Interviewer: What is the target, and where does the binder sit?

Designer: It is a Sphingobacteriaceae protein annotated as viral A-type inclusion protein, possibly one domain of it. The binder, a 77-residue helical miniprotein, covers a mostly helical site where hydrophobic side chains lie among charged ones, next to a loop. All the structures and outcomes here are predictions from a structural model, plausible but unverified by experiment.

Interviewer: The target sequence is: MKKSILFLFVPFLIQSCSSSGSYKDVMDEVLKIHDKVMMDSELAIRNRMKLDTLSSNLGSLAKIKPNLDTMQASKKIQQLKAELDQADSKMNAWMKGFEVEPGKKSNDEAVAYYKEEEKKIKALDNLFQKVIKQSDDFLAEVKK

The starting binder is: MTPAQERELLRNRAKSLMFRLMFNKVLSGAVTAEEGRAAFEEFMANLPDSIDELKAILKRYEALVAKYGAEQQALKQ

Predicted starting complex, target first:
Amino acid sequence: MKKSILFLFVPFLIQSCSSSGSYKDVMDEVLKIHDKVMMDSELAIRNRMKLDTLSSNLGSLAKIKPNLDTMQASKKIQQLKAELDQADSKMNAWMKGFEVEPGKKSNDEAVAYYKEEEKKIKALDNLFQKVIKQSDDFLAEVKK
Amino acid sequence: MTPAQERELLRNRAKSLMFRLMFNKVLSGAVTAEEGRAAFEEFMANLPDSIDELKAILKRYEALVAKYGAEQQALKQ
């Protein structure tokens, strides 16, 4: 009957479940998302470069596309570039403010801090995806 | 891609790698948090413009990021 004693030692593995949520696990997730955001930031840089080229070529493009409103296109280009640059600026600010060590925080306080930073970096990722999509859609529309 | 565009992309990648390197070095114990932050800020202020220098930095930093990442992972266990 006393295989049950070995099953009672199996609840010792509950210790691994109760120790989940280390601040280091949350930090690892934050850094993984940051690496993704930096990849997305490269796409944003490429789109800003495409918008610069389009801006330089609007006069020539208008000869091929006589229905193109170059003043409206130029204003849209400036708006999209500003939004792409703002996303980059926010990413740089996040890197500057991110705390590499928890300092005097308890584990629970550090988990809360890094969970809040996770929300911020996810919001940055969403911002990059939004501005990339908006600039992609505009570039595709002008190409038609 | 123009050289100016390539420089901008490589500088962005270098920032990403140096941020990760700072983090891995501090948590592995190779440097203090203050030393790591200072090195990161000095790097950000002095990023080179040369494409060849940026490529060399990226190759070196990729290797160092992997090294200190492995040391940090060993300490977590």
């Amino acid at each position: 009957m006393k295989k049950s004693i070995l099953f009672l030692f199996v609840p010792f593995l509950i210790q691994s479940c109760s120790s989940s949520g280390s601040y280091k696990d949350v930090m690892d997730e934050v850094l993984k998302i940051h690496d993704k955001v930096m990849m997305d930031s490269e796409l944003a840089i490429r789109n800003r470069m495409k918008l610069d080229t389009l801006s330089s070529n609007l006069g020539s493009l208008a000869k091929i596309k006589p229905n193109l409103d170059t003043m409206q296109a130029s204003k849209k280009i400036q708006q999209l570039k500003a939004e792409l640059d703002q996303a980059d600026s926010k990413m740089n600010a996040w890197m500057k403010g991110f705390e590499v060590e928890p300092g005097k925080k308890s584990n629970d306080e550090a988990v809360a801090y890094y969970k809040e930073e996770e929300k911020k970096i996810k919001a940055l990722d969403n911002l990059f995806q939004k501005v990339i999509k908006q600039s992609d859609d505009f570039l595709a529309e002008v190409k038609k | 891609m123009t050289p100016a565009q390539e420089r901008e992309l490589l500088r962005n990648r270098a920032k990403s790698l140096m941020f990760r390197l700072m983090f891995n070095k501090v948590l592995s114990g190779a440097v203090t948090a203050e030393e790591g932050r200072a090195a990161f800020e000095e790097f950000m202020a002095n990023l080179p413009d040369s494409i060849d220098e940026l490529k060399a930095i990226l190759k070196r930093y990729e290797a160092l990021v992997a090294k200190y990442g492995a040391e940090q992972q060993a300490l977590k266990q």

Does the binder swap Phe23→Ala enhance binding?

Designer: Yes, it is predicted to. On the binder's first helix, Phe23 lies against the target's Met27, Leu31, Phe98 and Val100. Alanine keeps only Leu31 and Val100, while binder Leu27 replaces Met22 against Val100 and binder Phe40 reaches target Lys96. The rigid ring may have kept its neighbours from settling. This becomes the working design.

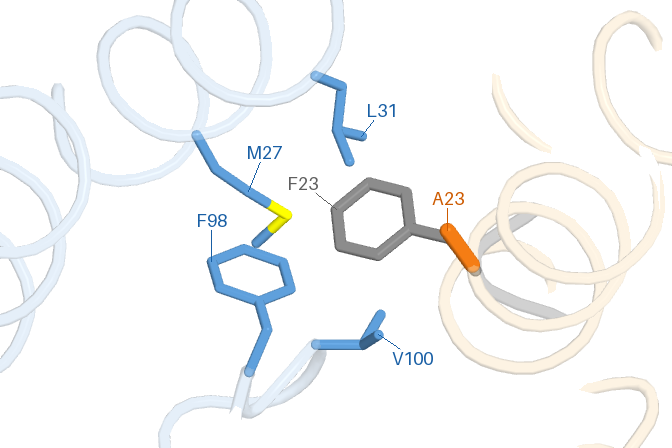
Phe23→Ala, with the old side chain gray, the new one orange, and target Met27, Leu31, Phe98 and Val100 blue. These views use one predicted model apiece and draw its polar contacts as dashes; the description keeps to bonds found in a majority of the models.

Interviewer: Would Glu8→Phe give the target a stronger partner?

Designer: No, an equivalent one in the model. Glu8, on the first helix, forms a salt bridge with target Arg48 and touches Ile45 and Met49. Phenylalanine merely grazes Ile45, so the bridge seems dispensable. Glu8 stays, since a tie leaves the working design unchanged.

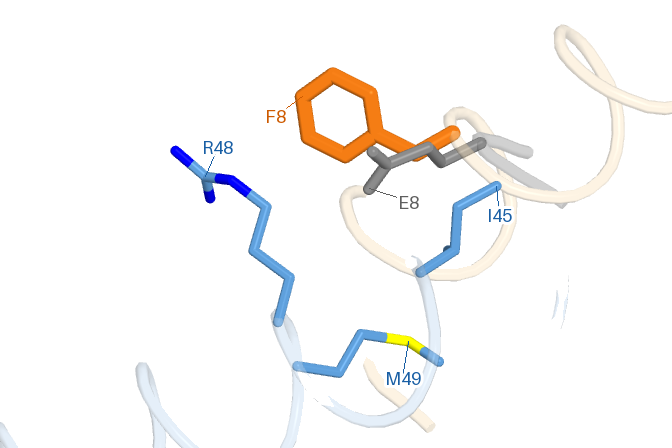
Glu8→Phe beside target Ile45, Arg48 and Met49.

Interviewer: Does the Glu8→Asp variant bind more tightly?

Designer: No, computed binding is essentially unchanged. Aspartate keeps the charge but is shorter, losing target Arg48 and Ile45 and retaining only Met49.

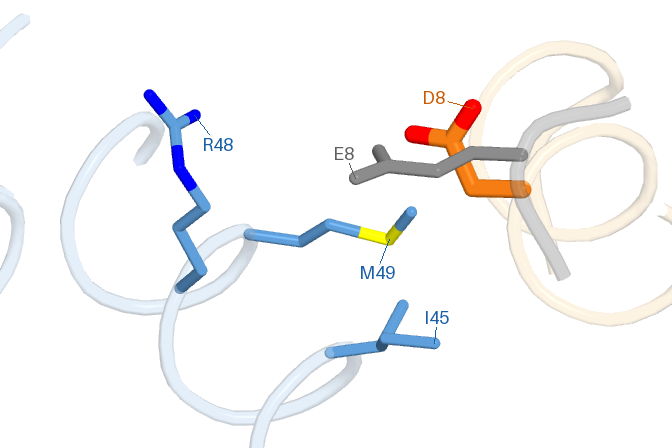
Glu8→Asp beside target Ile45, Arg48 and Met49.

Interviewer: Does Lys76→Phe, on the third helix, enhance binding?

Designer: No, predicted binding is unaltered. A salt bridge with target Asp28 gives way to packing against target Lys24, apparently an even trade.

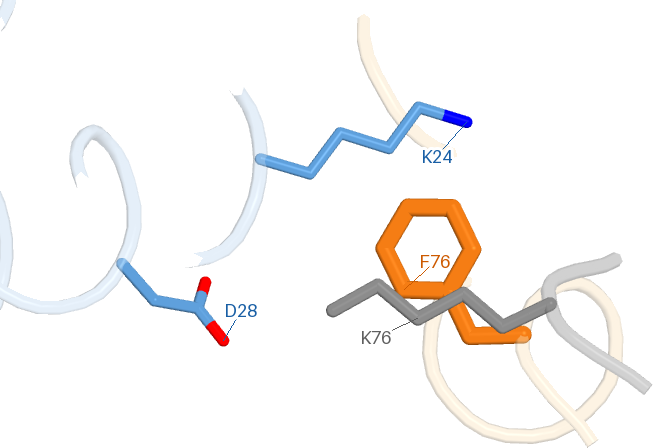
Lys76→Phe near target Lys24 and Asp28.

Interviewer: Could Lys15→Glu make a stronger partner?

Designer: No, an equivalent one is expected. Lys15, on the first helix, only brushes target Asn92 and Met95. Glutamate rests against Met95, but contacts slip elsewhere, including binder Arg37's hydrogen bond to the backbone of target Lys96.

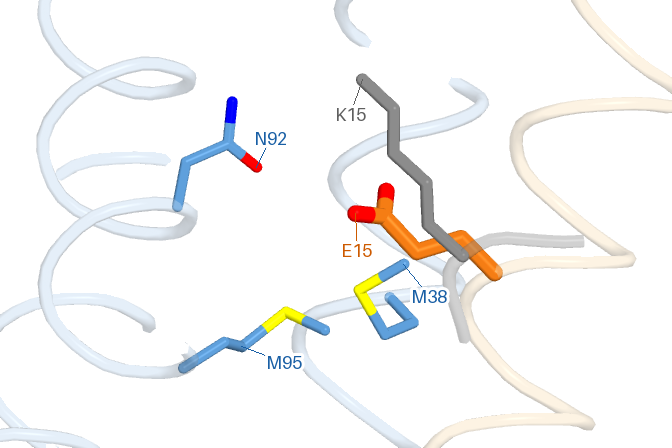
Lys15→Glu with target Met38, Asn92 and Met95.

Interviewer: Is binding tighter with Ala23→Ser?

Designer: No, it is modelled as much the same. Serine, small but more polar, keeps target Val100 and loses Leu31. Binder Arg20 also loses its hydrogen bond to that leucine's backbone. Alanine stays.

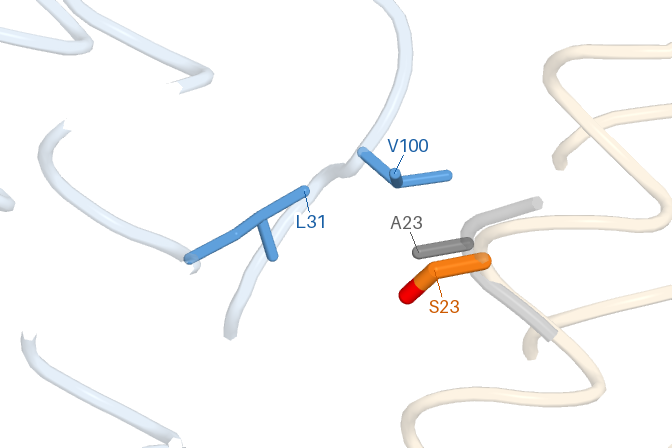
Ala23→Ser beside target Leu31 and Val100.

Interviewer: Does Gln72→Tyr enhance binding?

Designer: Yes, predicted binding improves. Gln72, on the third helix, has no lasting target contact. Tyrosine lies against target Lys24 and Asp28 and hydrogen-bonds to Asp28, while binder Lys76 gains a salt bridge with target Asp25. A ring with a polar tip probably suits this charged patch by offering both packing and hydrogen bonding. Tyr72 joins the working design.

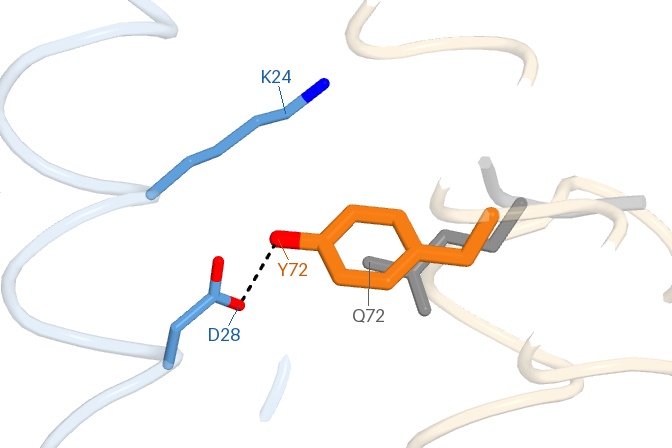
Gln72→Tyr near target Lys24 and Asp28.

Interviewer: Would Leu9→Arg give the target a stronger partner?

Designer: No, a comparable one by prediction. Leu9, on the first helix, touches target Glu42, Ile45, Arg46 and Met49; arginine keeps only Glu42. Binder Glu8 loses its salt bridge, but binder Arg13 no longer sits close to the like-charged target Arg46, which may compensate.

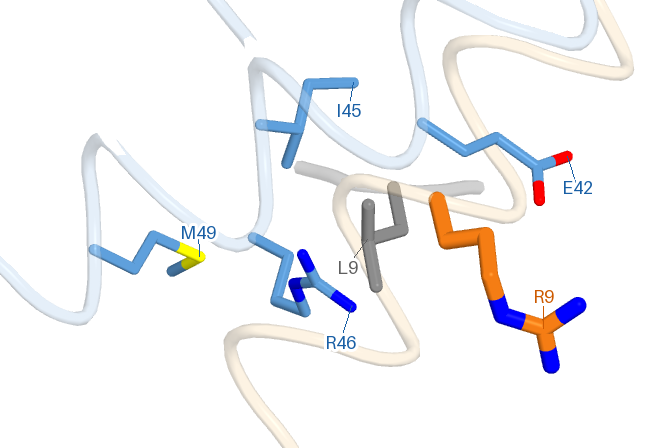
Leu9→Arg with target Glu42, Ile45, Arg46 and Met49.

Interviewer: Does the Ala23→Met variant bind more tightly than the working design?

Designer: No, computed binding hardly changes. Methionine reaches all four target residues that phenylalanine touched, adding Met27 and Phe98 to alanine's pair. Its tolerance suggests that phenylalanine's drawback is shape or rigidity more than length. Alanine remains.

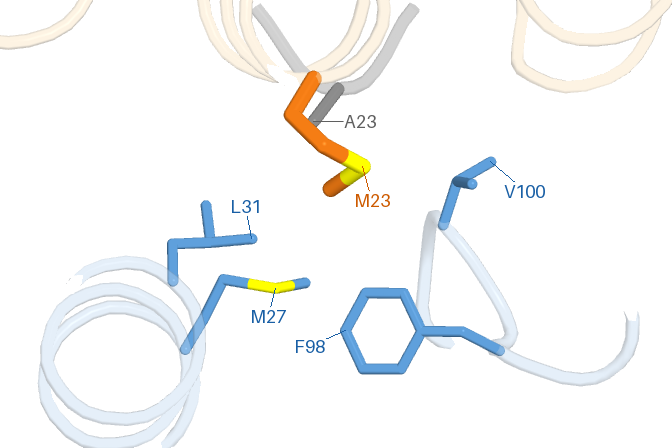
Ala23→Met among target Met27, Leu31, Phe98 and Val100.

Interviewer: Is binding enhanced by Leu54→Arg?

Designer: Yes, in the model it is. Neither side chain, on the third helix, makes steady contact with the target. Elsewhere, binder Lys15 engages target Asn92 and Met95, and binder Arg20 regains its bond to the backbone of target Leu31. Those shifts also accompany Ala23→Met without benefit, so the contacts don't explain the gain. Arg54 is carried forward.

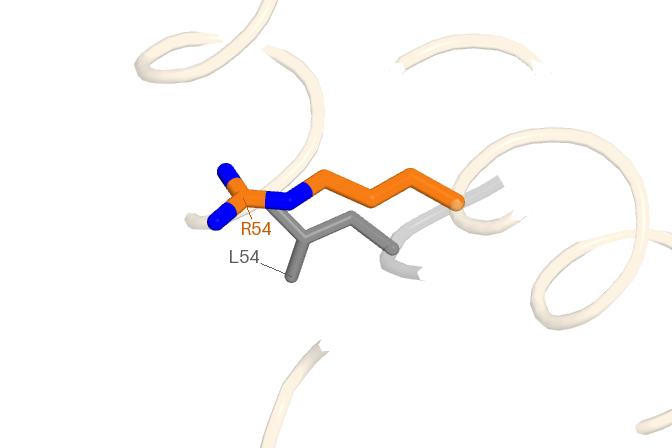
Leu54→Arg, with no target residue close enough to draw.

Interviewer: Could Asn12→Gln make a stronger partner?

Designer: No, an equivalent one is predicted. Asn12, on the first helix, hydrogen-bonds to target Ser41 and touches Ile45. The longer glutamine keeps both, adding target Met38, Glu42 and a hydrogen bond to Asp88, while binder Arg20 loses its backbone bond. More contacts need not mean a better design.

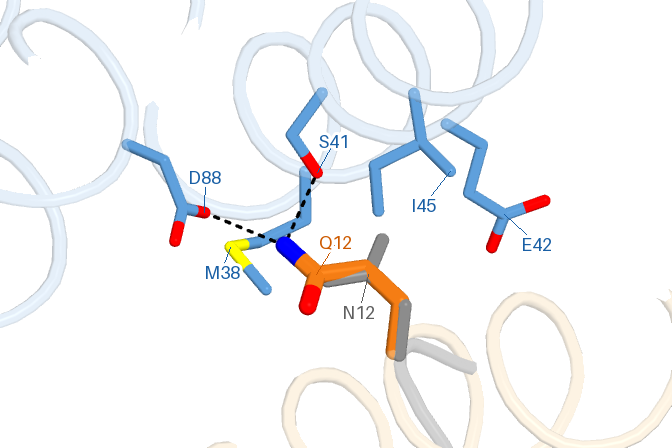
Asn12→Gln with target Met38, Ser41, Glu42, Ile45 and Asp88.

Interviewer: Does Glu42→Asn, on the binder's own second helix, tighten binding?

Designer: No, modelled binding is essentially unchanged. Neither residue holds a contact with the target, so removing this charge seems to matter little.

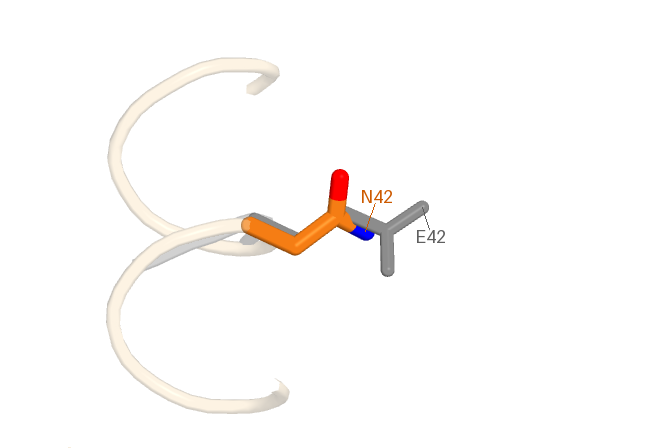
Binder Glu42→Asn, with no target residue near enough to show.

Interviewer: Does Leu27→Tyr enhance binding?

Designer: No, it reduces predicted binding. Leu27, on the first helix, rests on target Met27. Tyrosine keeps that contact and reaches target Lys24, but binder Tyr72 loses its packing on Lys24 and its hydrogen bond to target Asp28. The two tyrosines may compete for one patch. Leu27 stays.

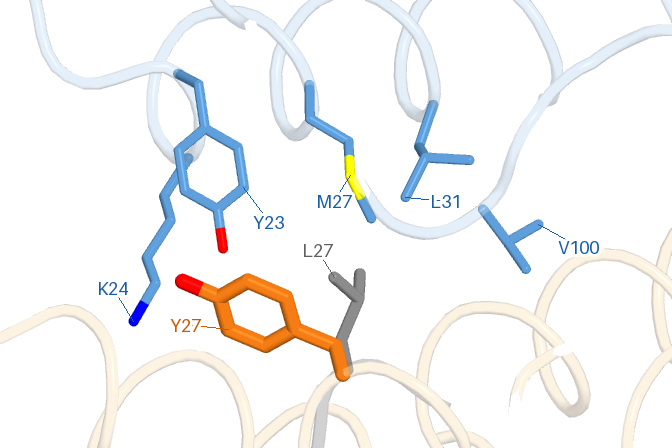
Leu27→Tyr among target Tyr23, Lys24, Met27, Leu31 and Val100.

Interviewer: Would Ala33→Lys give the target a stronger partner?

Designer: No, an equal one as computed. Both side chains touch target Glu101 from the second helix. Despite its opposite charge, lysine forms no salt bridge with that loop residue.

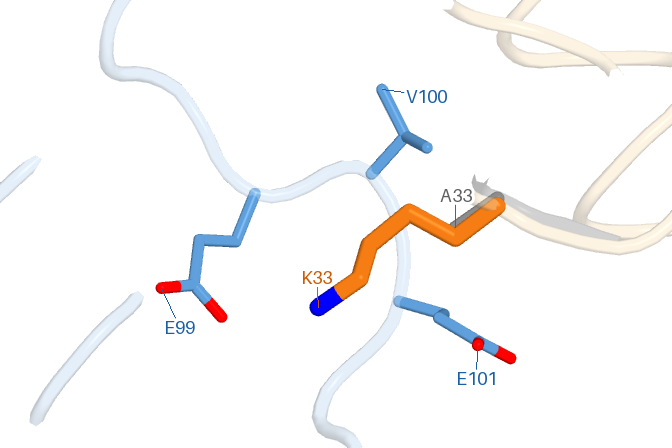
Ala33→Lys beside target Glu99, Val100 and Glu101.

Interviewer: Does the Gln5→Arg variant bind more tightly?

Designer: No, expected binding is about the same. Gln5, early in the first helix, leans on target Met49. Arginine adds hydrogen bonds to that residue's backbone and to target Thr53, but at the interface's edge these may do little more than replace bonds to water.

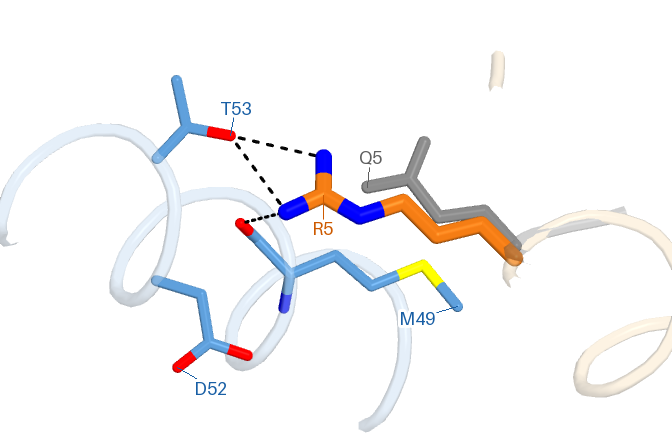
Gln5→Arg near target Met49, Asp52 and Thr53.

Interviewer: Does Phe19→Val enhance binding?

Designer: No, binding is predicted to weaken. From the first helix, Phe19 nestles among target His34, Trp94, Met95 and Phe98. Valine keeps His34 and Met95 but loses Trp94 and Phe98. It is probably too short to fill this aromatic pocket, and its branched shape is also less suited to a helix. Phe19 stays.

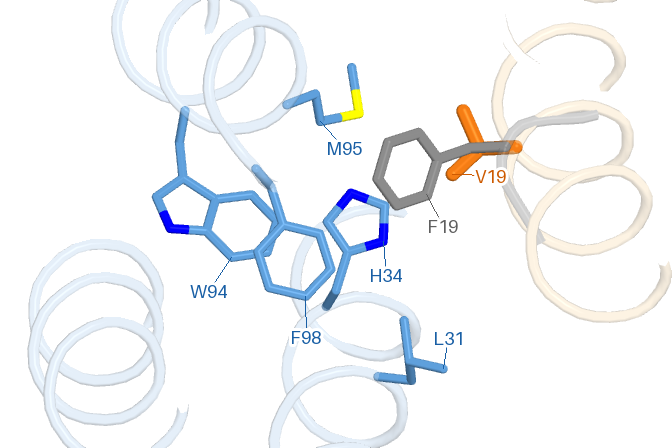
Phe19→Val among target Leu31, His34, Trp94, Met95 and Phe98.

Interviewer: Which design ranks best across the trials?

Designer: The one carrying Phe23→Ala + Gln72→Tyr + Leu54→Arg, which is predicted to be far better than the start, with a confidently modelled interface.

Its sequence is: MTPAQERELLRNRAKSLMFRLMANKVLSGAVTAEEGRAAFEEFMANLPDSIDERKAILKRYEALVAKYGAEYQALKQ

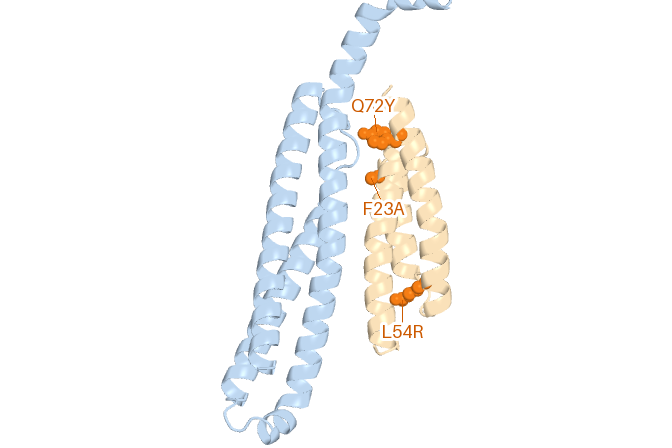
The final complex, target pale blue and binder pale orange, with binder Ala23, Arg54 and Tyr72 as orange spheres.

Interviewer: What does this target want from a binder?

Designer: The predictions favor a large aromatic at binder position 19, reaching target Trp94 and Phe98, and a small or flexible side chain at 23. They favor tyrosine at 72 against target Lys24 and Asp28, with leucine at 27 leaving it room. Arginine is preferred to leucine at 54, for reasons that remain unclear.

Binder Arg20 pairs with target Asp35, and binder Arg37 bonds to the backbone of target Met95 and Phe98, though no trial tests either. Binder positions 5, 8, 9, 12, 15, 33 and 76 touch the target but tolerate the swaps tried, so adding contacts there brings no evident gain. The predictions argue against phenylalanine at 23, tyrosine at 27 alongside Tyr72, and shrinking Phe19 to valine.